Interviewer: What is the target?

Designer: A DUF3861 domain-containing protein from Desulfobaculum bizertense. The site is mainly helical, with adjoining loops, and mixes hydrophobic residues with lysines.

Interviewer: The target sequence is: MKHTYRVALKELALSQKGAGRSLQFEFGSHDDVFAILERLSGNDALDEDTRAALIVGVKTLGSALLSNPKSPEMSQLLPHFKGLMMELKAVFTENP

The starting binder, a nanobody numbered sequentially along its chain, is: EVQLVESGGGLVQAGGSLRLSCVASGIDIDDDVMAWYRQPPGNERDWVATIFMSFKEYADSVKGRFTVSRDNAKNTLYLQMNSLEPEDTATYYCWDADSAIWGQGTLVTVSS

This is the structural model for those sequences.
């Protein structure tokens, strides 16, 4: 099943410049991101904010990079993204 | 030597379905970025779909109608094409990112 998510980024009011600025975008994934985060919640090596940042970060990055991966801009990034995912897969798969 | 061989193309009526296969040899597709592209007659190759690990991404024009998948035991990439339209007529190619190799292509013709 494919999931569609909306990511919202809101600048907190403590900024002297642009307080309250925001953006949002949508992306799709075959992964249930919230189920993944719940499954990983017992991993004491990472706090919840770090875990969320990593999972949401790689899912959003992957969605962007893997849309037309042969494009000149994305093709240069693919080996690095692949390497990152192999390391992350090892970390999270071995601690399911 | 890396080799990709597409098959499963043919003539189909609008609204029909086809499943394309891309058999890989000389590489293990399990851990690679693989994609389907298509080249309509007289046009450039357009991106169709990508698979890598759990990631599956689709061009807007095929989203909801096409599904990319793989069978690692058979080292084979698939493209399931449903609700085909005449605009889907093209030669379909599989592509492997690590080797930068294309297959030879399989022709899909969708008649109205």

How are edits judged?

Designer: Each step is compared with the running best. All structures, and all verdicts on binding, are computed rather than measured.

Interviewer: What does glutamate in place of Thr50, in the binder's CDR2, do?

Designer: It underperforms badly in silico. Thr50 hydrogen-bonds to the backbone of the target's Leu66 and rests against Leu66 and Pro69. Glutamate yields no reliable pose, perhaps because a long, charged side chain cannot fit there.

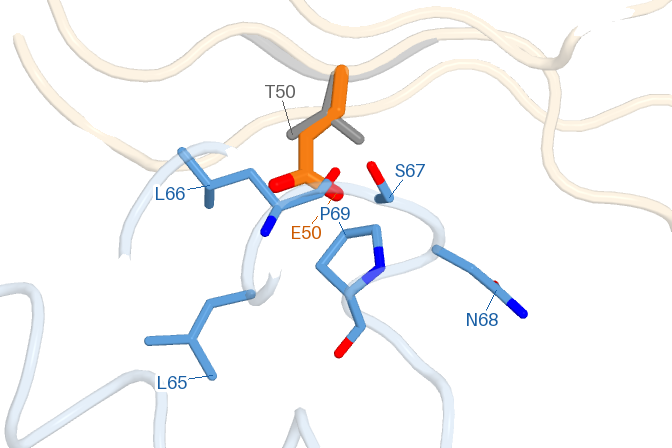
Glutamate in place of Thr50, overlaid on the earlier pose near Leu66 and Pro69, with the old side chain gray, the new orange and target residues blue. Here and below, any dashes link polar atoms that lie close in one sampled model; only those that persist from model to model count as bonds in the text.

Interviewer: And tyrosine in place of Thr50?

Designer: That also underperforms by a wide margin, with no dependable pose. Tyrosine keeps a hydroxyl, but its ring probably needs too much room.

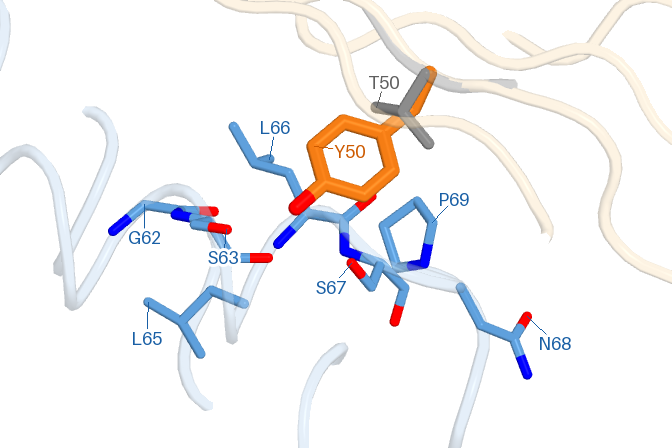
Tyrosine in place of Thr50, overlaid on the earlier pose near target Leu66 and Pro69.

Interviewer: What about aspartate in place of Thr50, with histidine in place of Asp98 in CDR3?

Designer: The pair underperforms heavily, and its placement is uncertain. Both Thr50's contacts and Asp98's salt bridge to the target's Lys82 are at stake, so neither edit takes the blame alone.

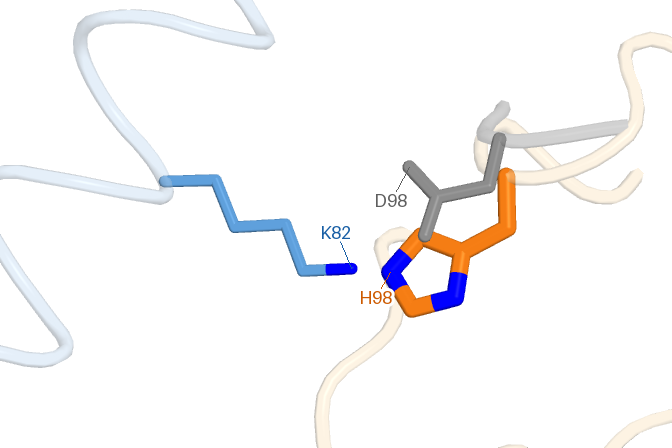
Histidine in place of Asp98, overlaid on the earlier pose near target Lys82.

Interviewer: And leucine in place of Asp98, by itself?

Designer: It greatly underperforms, again without a trustworthy pose. Leucine cannot pair with the target's Lys82, which suggests the negative charge matters.

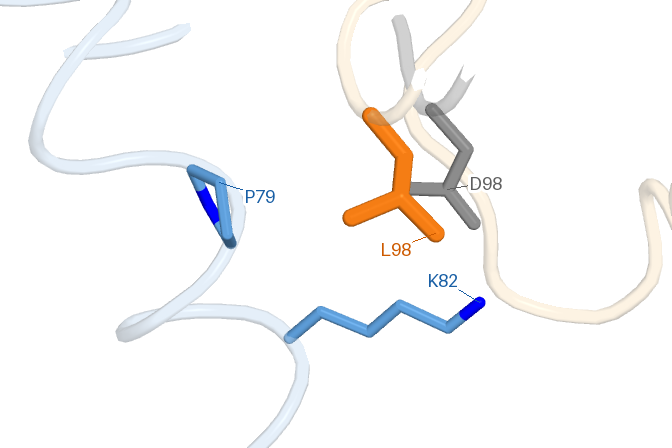
Leucine in place of Asp98, near target Pro79 and Lys82.

Interviewer: How does glutamate in place of Asp32, in CDR1, fare?

Designer: It outperforms in silico and joins the running best. Either acid forms a salt bridge with the target's Lys82, while the binder's Asp31 loses a backbone hydrogen bond to that lysine. The longer reach may suit the bridge, though the contacts alone don't explain the gain.

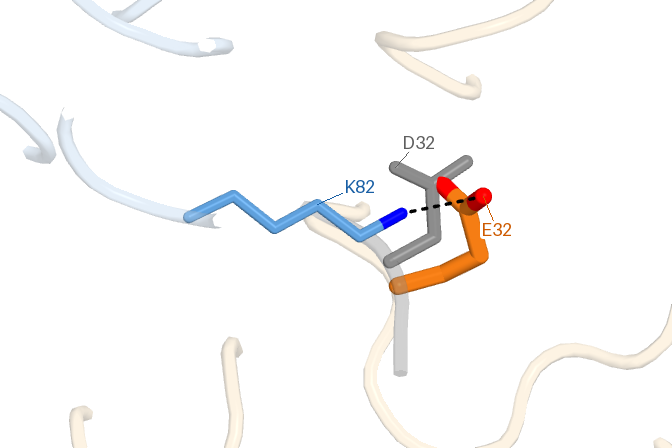
Glutamate in place of Asp32, beside target Lys82.

Interviewer: And aspartate in place of Ala100, in CDR3?

Designer: This outperforms the running best and is kept. Alanine makes no lasting contact, whereas aspartate forms a salt bridge with the target's Lys70, the likely source of the gain.

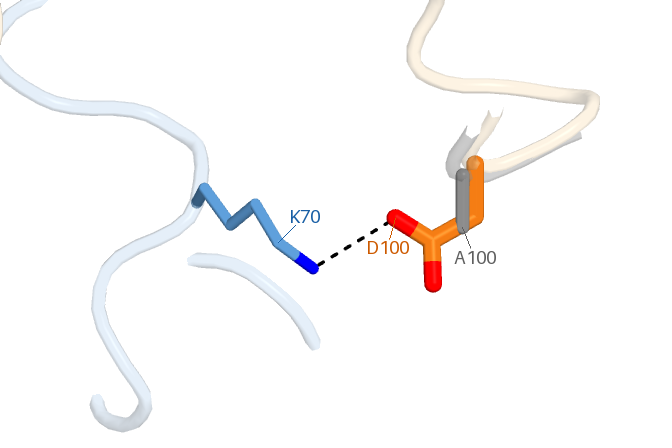
Aspartate in place of Ala100, beside target Lys70.

Interviewer: What happens with leucine in place of Phe55, in CDR2?

Designer: The design underperforms sharply. Phe55 lies against the target's Lys59, Gly62, Leu66, Phe81 and Met85. Leucine misses Gly62 and Met85, and new contacts elsewhere don't compensate. This hydrophobic patch seems to need the broad ring.

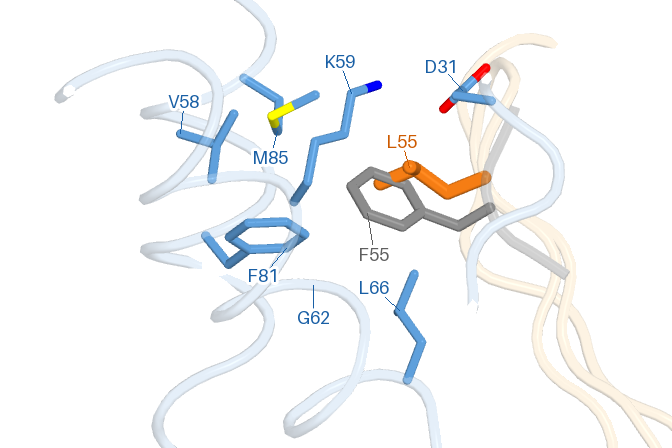
Leucine in place of Phe55, among target Lys59, Gly62, Leu66, Phe81 and Met85.

Interviewer: What of isoleucine in place of Val33 in CDR1, with arginine in place of Lys56 in CDR2?

Designer: Together they outperform in silico, and both carry forward. Ile33 touches the target's Leu66 and Leu78, as valine does by this stage, and Arg56 meets its His30 as lysine does. Larger side chains may fit more snugly, but unchanged contacts leave the cause and the credit open.

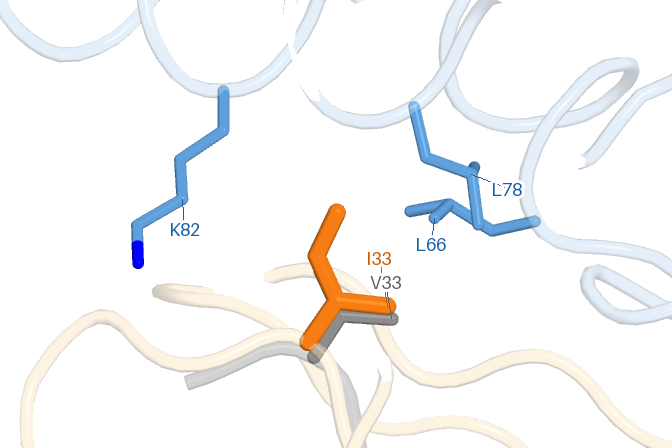
Isoleucine in place of Val33, near target Leu66, Leu78 and Lys82.

Interviewer: And histidine in place of Ser54 in CDR2, with glutamate in place of Trp95 in CDR3?

Designer: That combination underperforms. Ser54 hydrogen-bonds to the target's Asp31 and Lys59, whereas histidine merely leans on Asp31 and Asn95. Glu95 gives up tryptophan's packing against the target's Pro69 and Lys70, and the binder's framework Tyr37 loses hold of Asn68 and Lys70. Despite new polar contacts elsewhere, either edit could hurt.

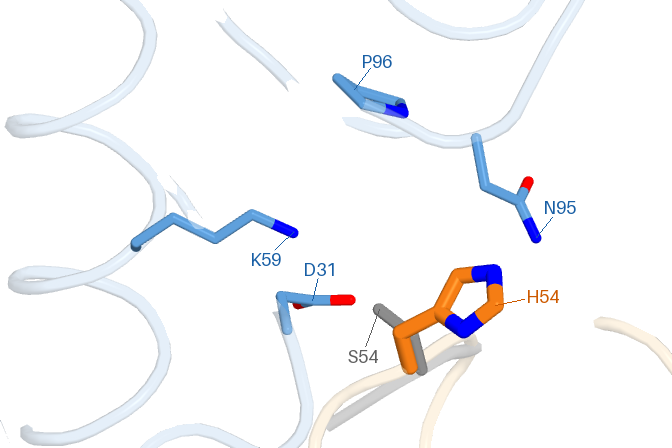
Histidine in place of Ser54, near target Asp31, Lys59 and Asn95.

Interviewer: How about asparagine in place of Thr50?

Designer: In silico, it underperforms. The hydrogen bond to the target's Leu66 survives, but the Pro69 contact goes, as do the binder's Tyr37 hydrogen bonds and Ile33's contact with Leu66. Threonine's compact, branched shape may help seat its neighbours.

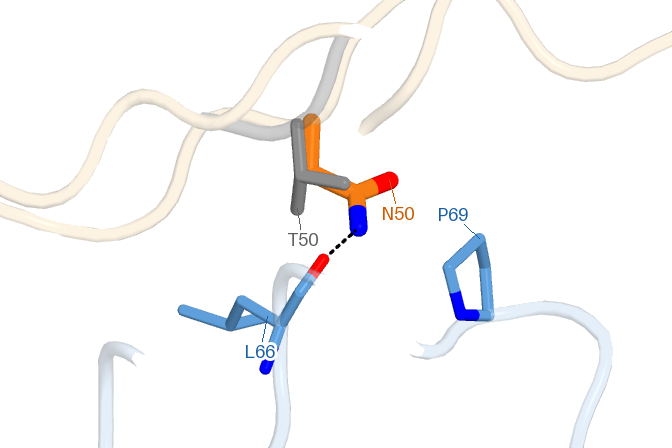
Asparagine in place of Thr50, beside target Leu66 and Pro69.

Interviewer: And lysine in place of Ser54?

Designer: Lysine underperforms the running best. It trades both of serine's hydrogen bonds for a contact with the target's Asn95, and brings positive charge near the target's Arg39, where repulsion is plausible.

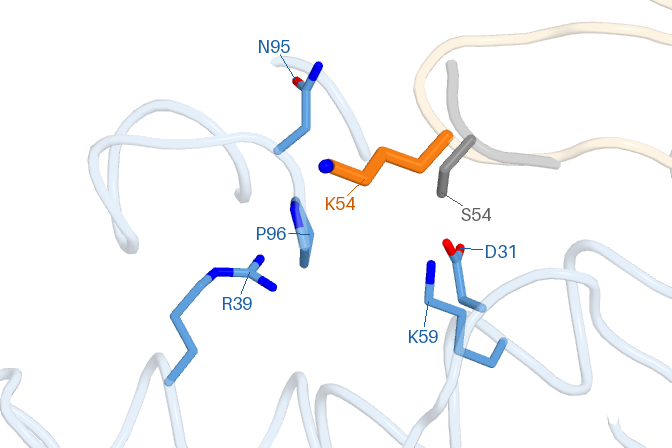
Lysine in place of Ser54, near target Asp31, Arg39, Lys59 and Asn95.

Interviewer: What about isoleucine in place of the binder's Asp31 in CDR1, with tyrosine in place of Arg56?

Designer: The pair underperforms. In the running best, Asp31 touches the target's Met86 and forms a salt bridge with Lys89. Isoleucine offers only a backbone hydrogen bond to Lys82, and the binder's Asp98 loses its bridge too. Tyr56 still meets the target's His30. Lost charge pairs are a likely cause, though neither edit is isolated.

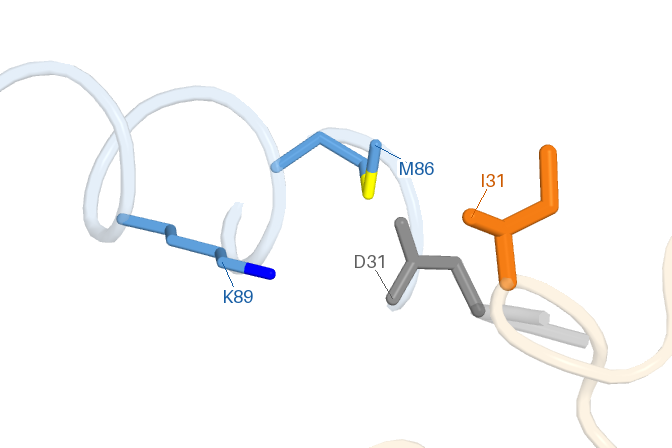
Isoleucine in place of the binder's Asp31, near target Met86 and Lys89.

Interviewer: And asparagine in place of Glu57, in CDR2?

Designer: It performs on a par in silico, so Glu57 stays. Glutamate rests on the target's Ser63 and Leu66. Asparagine keeps Leu66 and hydrogen-bonds to Ser67 and the Ser63 backbone. Charge appears dispensable here.

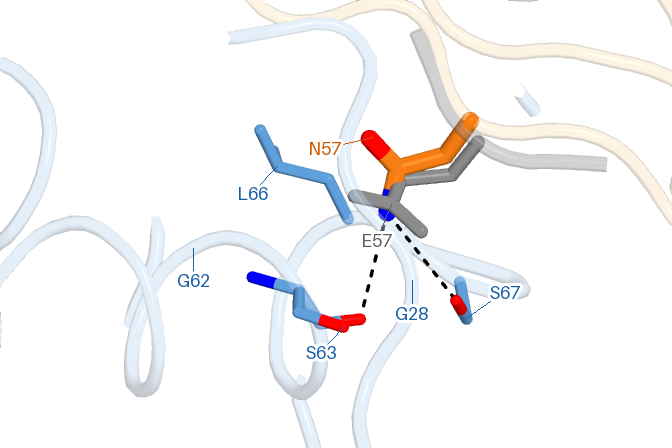
Asparagine in place of Glu57, near target Ser63, Leu66 and Ser67.

Interviewer: What follows from methionine in place of Thr50, with leucine in place of Ser54?

Designer: This step underperforms severely. Met50 still touches the target's Leu66 and Pro69, and Leu54 its Asp31, but both positions lose their hydrogen bonds, as does the binder's Tyr37. Hydrophobic contact seems a poor substitute, though each edit's share is unknown.

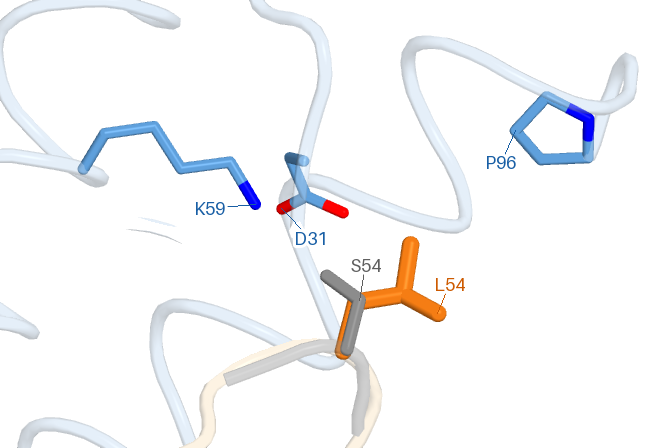
Leucine in place of Ser54, near target Asp31, Lys59 and Pro96.

Interviewer: And alanine in place of Ile33, with methionine in place of Glu57?

Designer: They underperform together. Alanine reaches the target's Leu78 but no longer Leu66, while methionine preserves glutamate's contacts with Ser63 and Leu66. Thinner packing at position 33 is a plausible but unproven cause.

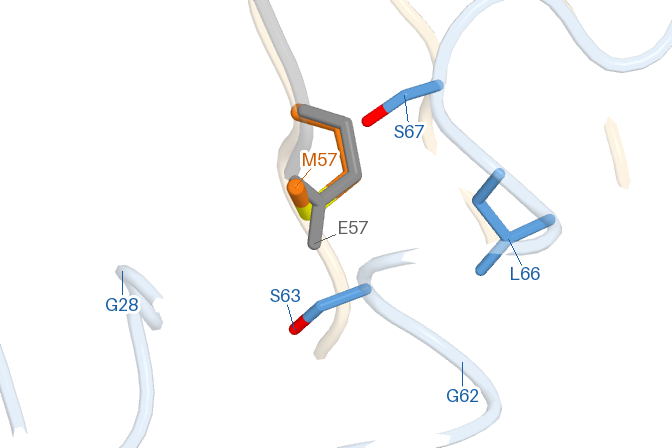
Methionine in place of Glu57, near target Ser63 and Leu66.

Interviewer: What about arginine in place of Asp98, with tryptophan in place of Asp100?

Designer: The result underperforms in silico. Both salt bridges vanish: Arg98 puts positive charge beside the target's Lys82, and Trp100 only lies against its Lys70 and Ser75. Either loss could matter.

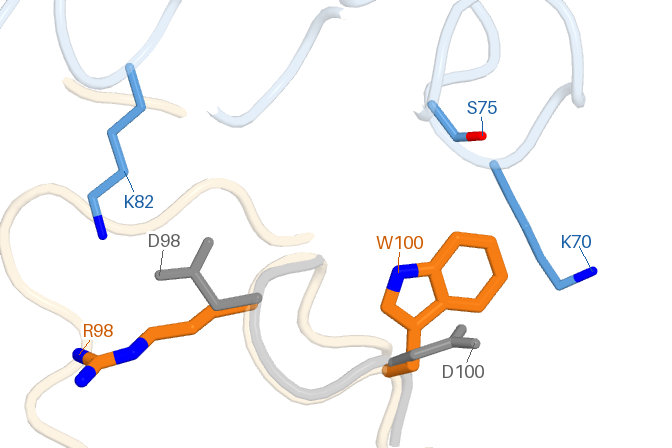
Arginine in place of Asp98 and tryptophan in place of Asp100, near target Lys70, Ser75 and Lys82.

Interviewer: Which design is best overall?

Designer: The one carrying Glu32, Ile33, Arg56 and Asp100. It far outperforms the start in silico, with a confidently predicted interface. Its sequence is: EVQLVESGGGLVQAGGSLRLSCVASGIDIDDEIMAWYRQPPGNERDWVATIFMSFREYADSVKGRFTVSRDNAKNTLYLQMNSLEPEDTATYYCWDADSDIWGQGTLVTVSS

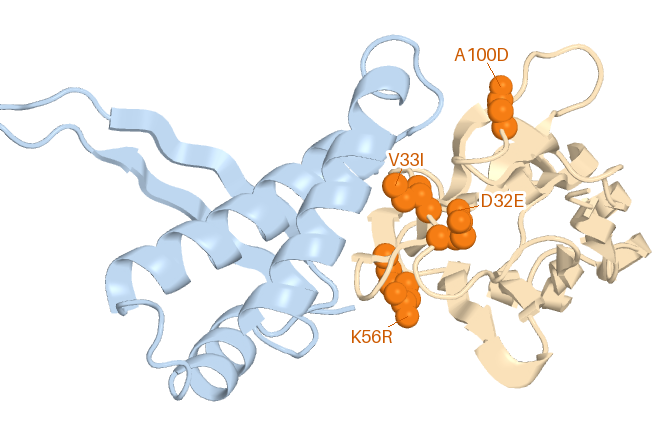
The final complex, target pale blue and binder pale orange, with side chains that differ from the start as orange spheres.

Interviewer: What does this target want from a binder?

Designer: The predictions favor acids facing its lysines: Glu32 and Asp98 for Lys82, Asp100 for Lys70 and, less certainly, Asp31 for Lys89. They favor hydrophobic cover around its Leu66, Phe81 and Met85, especially Phe55's ring, alongside Phe52 and Ile33. The binder's Tyr37, Trp47 and Trp95 hold the target loop around Pro69 in the model, though none is varied alone. Positions 50 and 54 do best with small hydroxyl side chains, threonine and serine, while 57 tolerates a neutral amide. The predictions argue against bulk at 50 or 54, a smaller side chain at 55, removing those acids, and positive charge near the target's Arg39 or Lys82.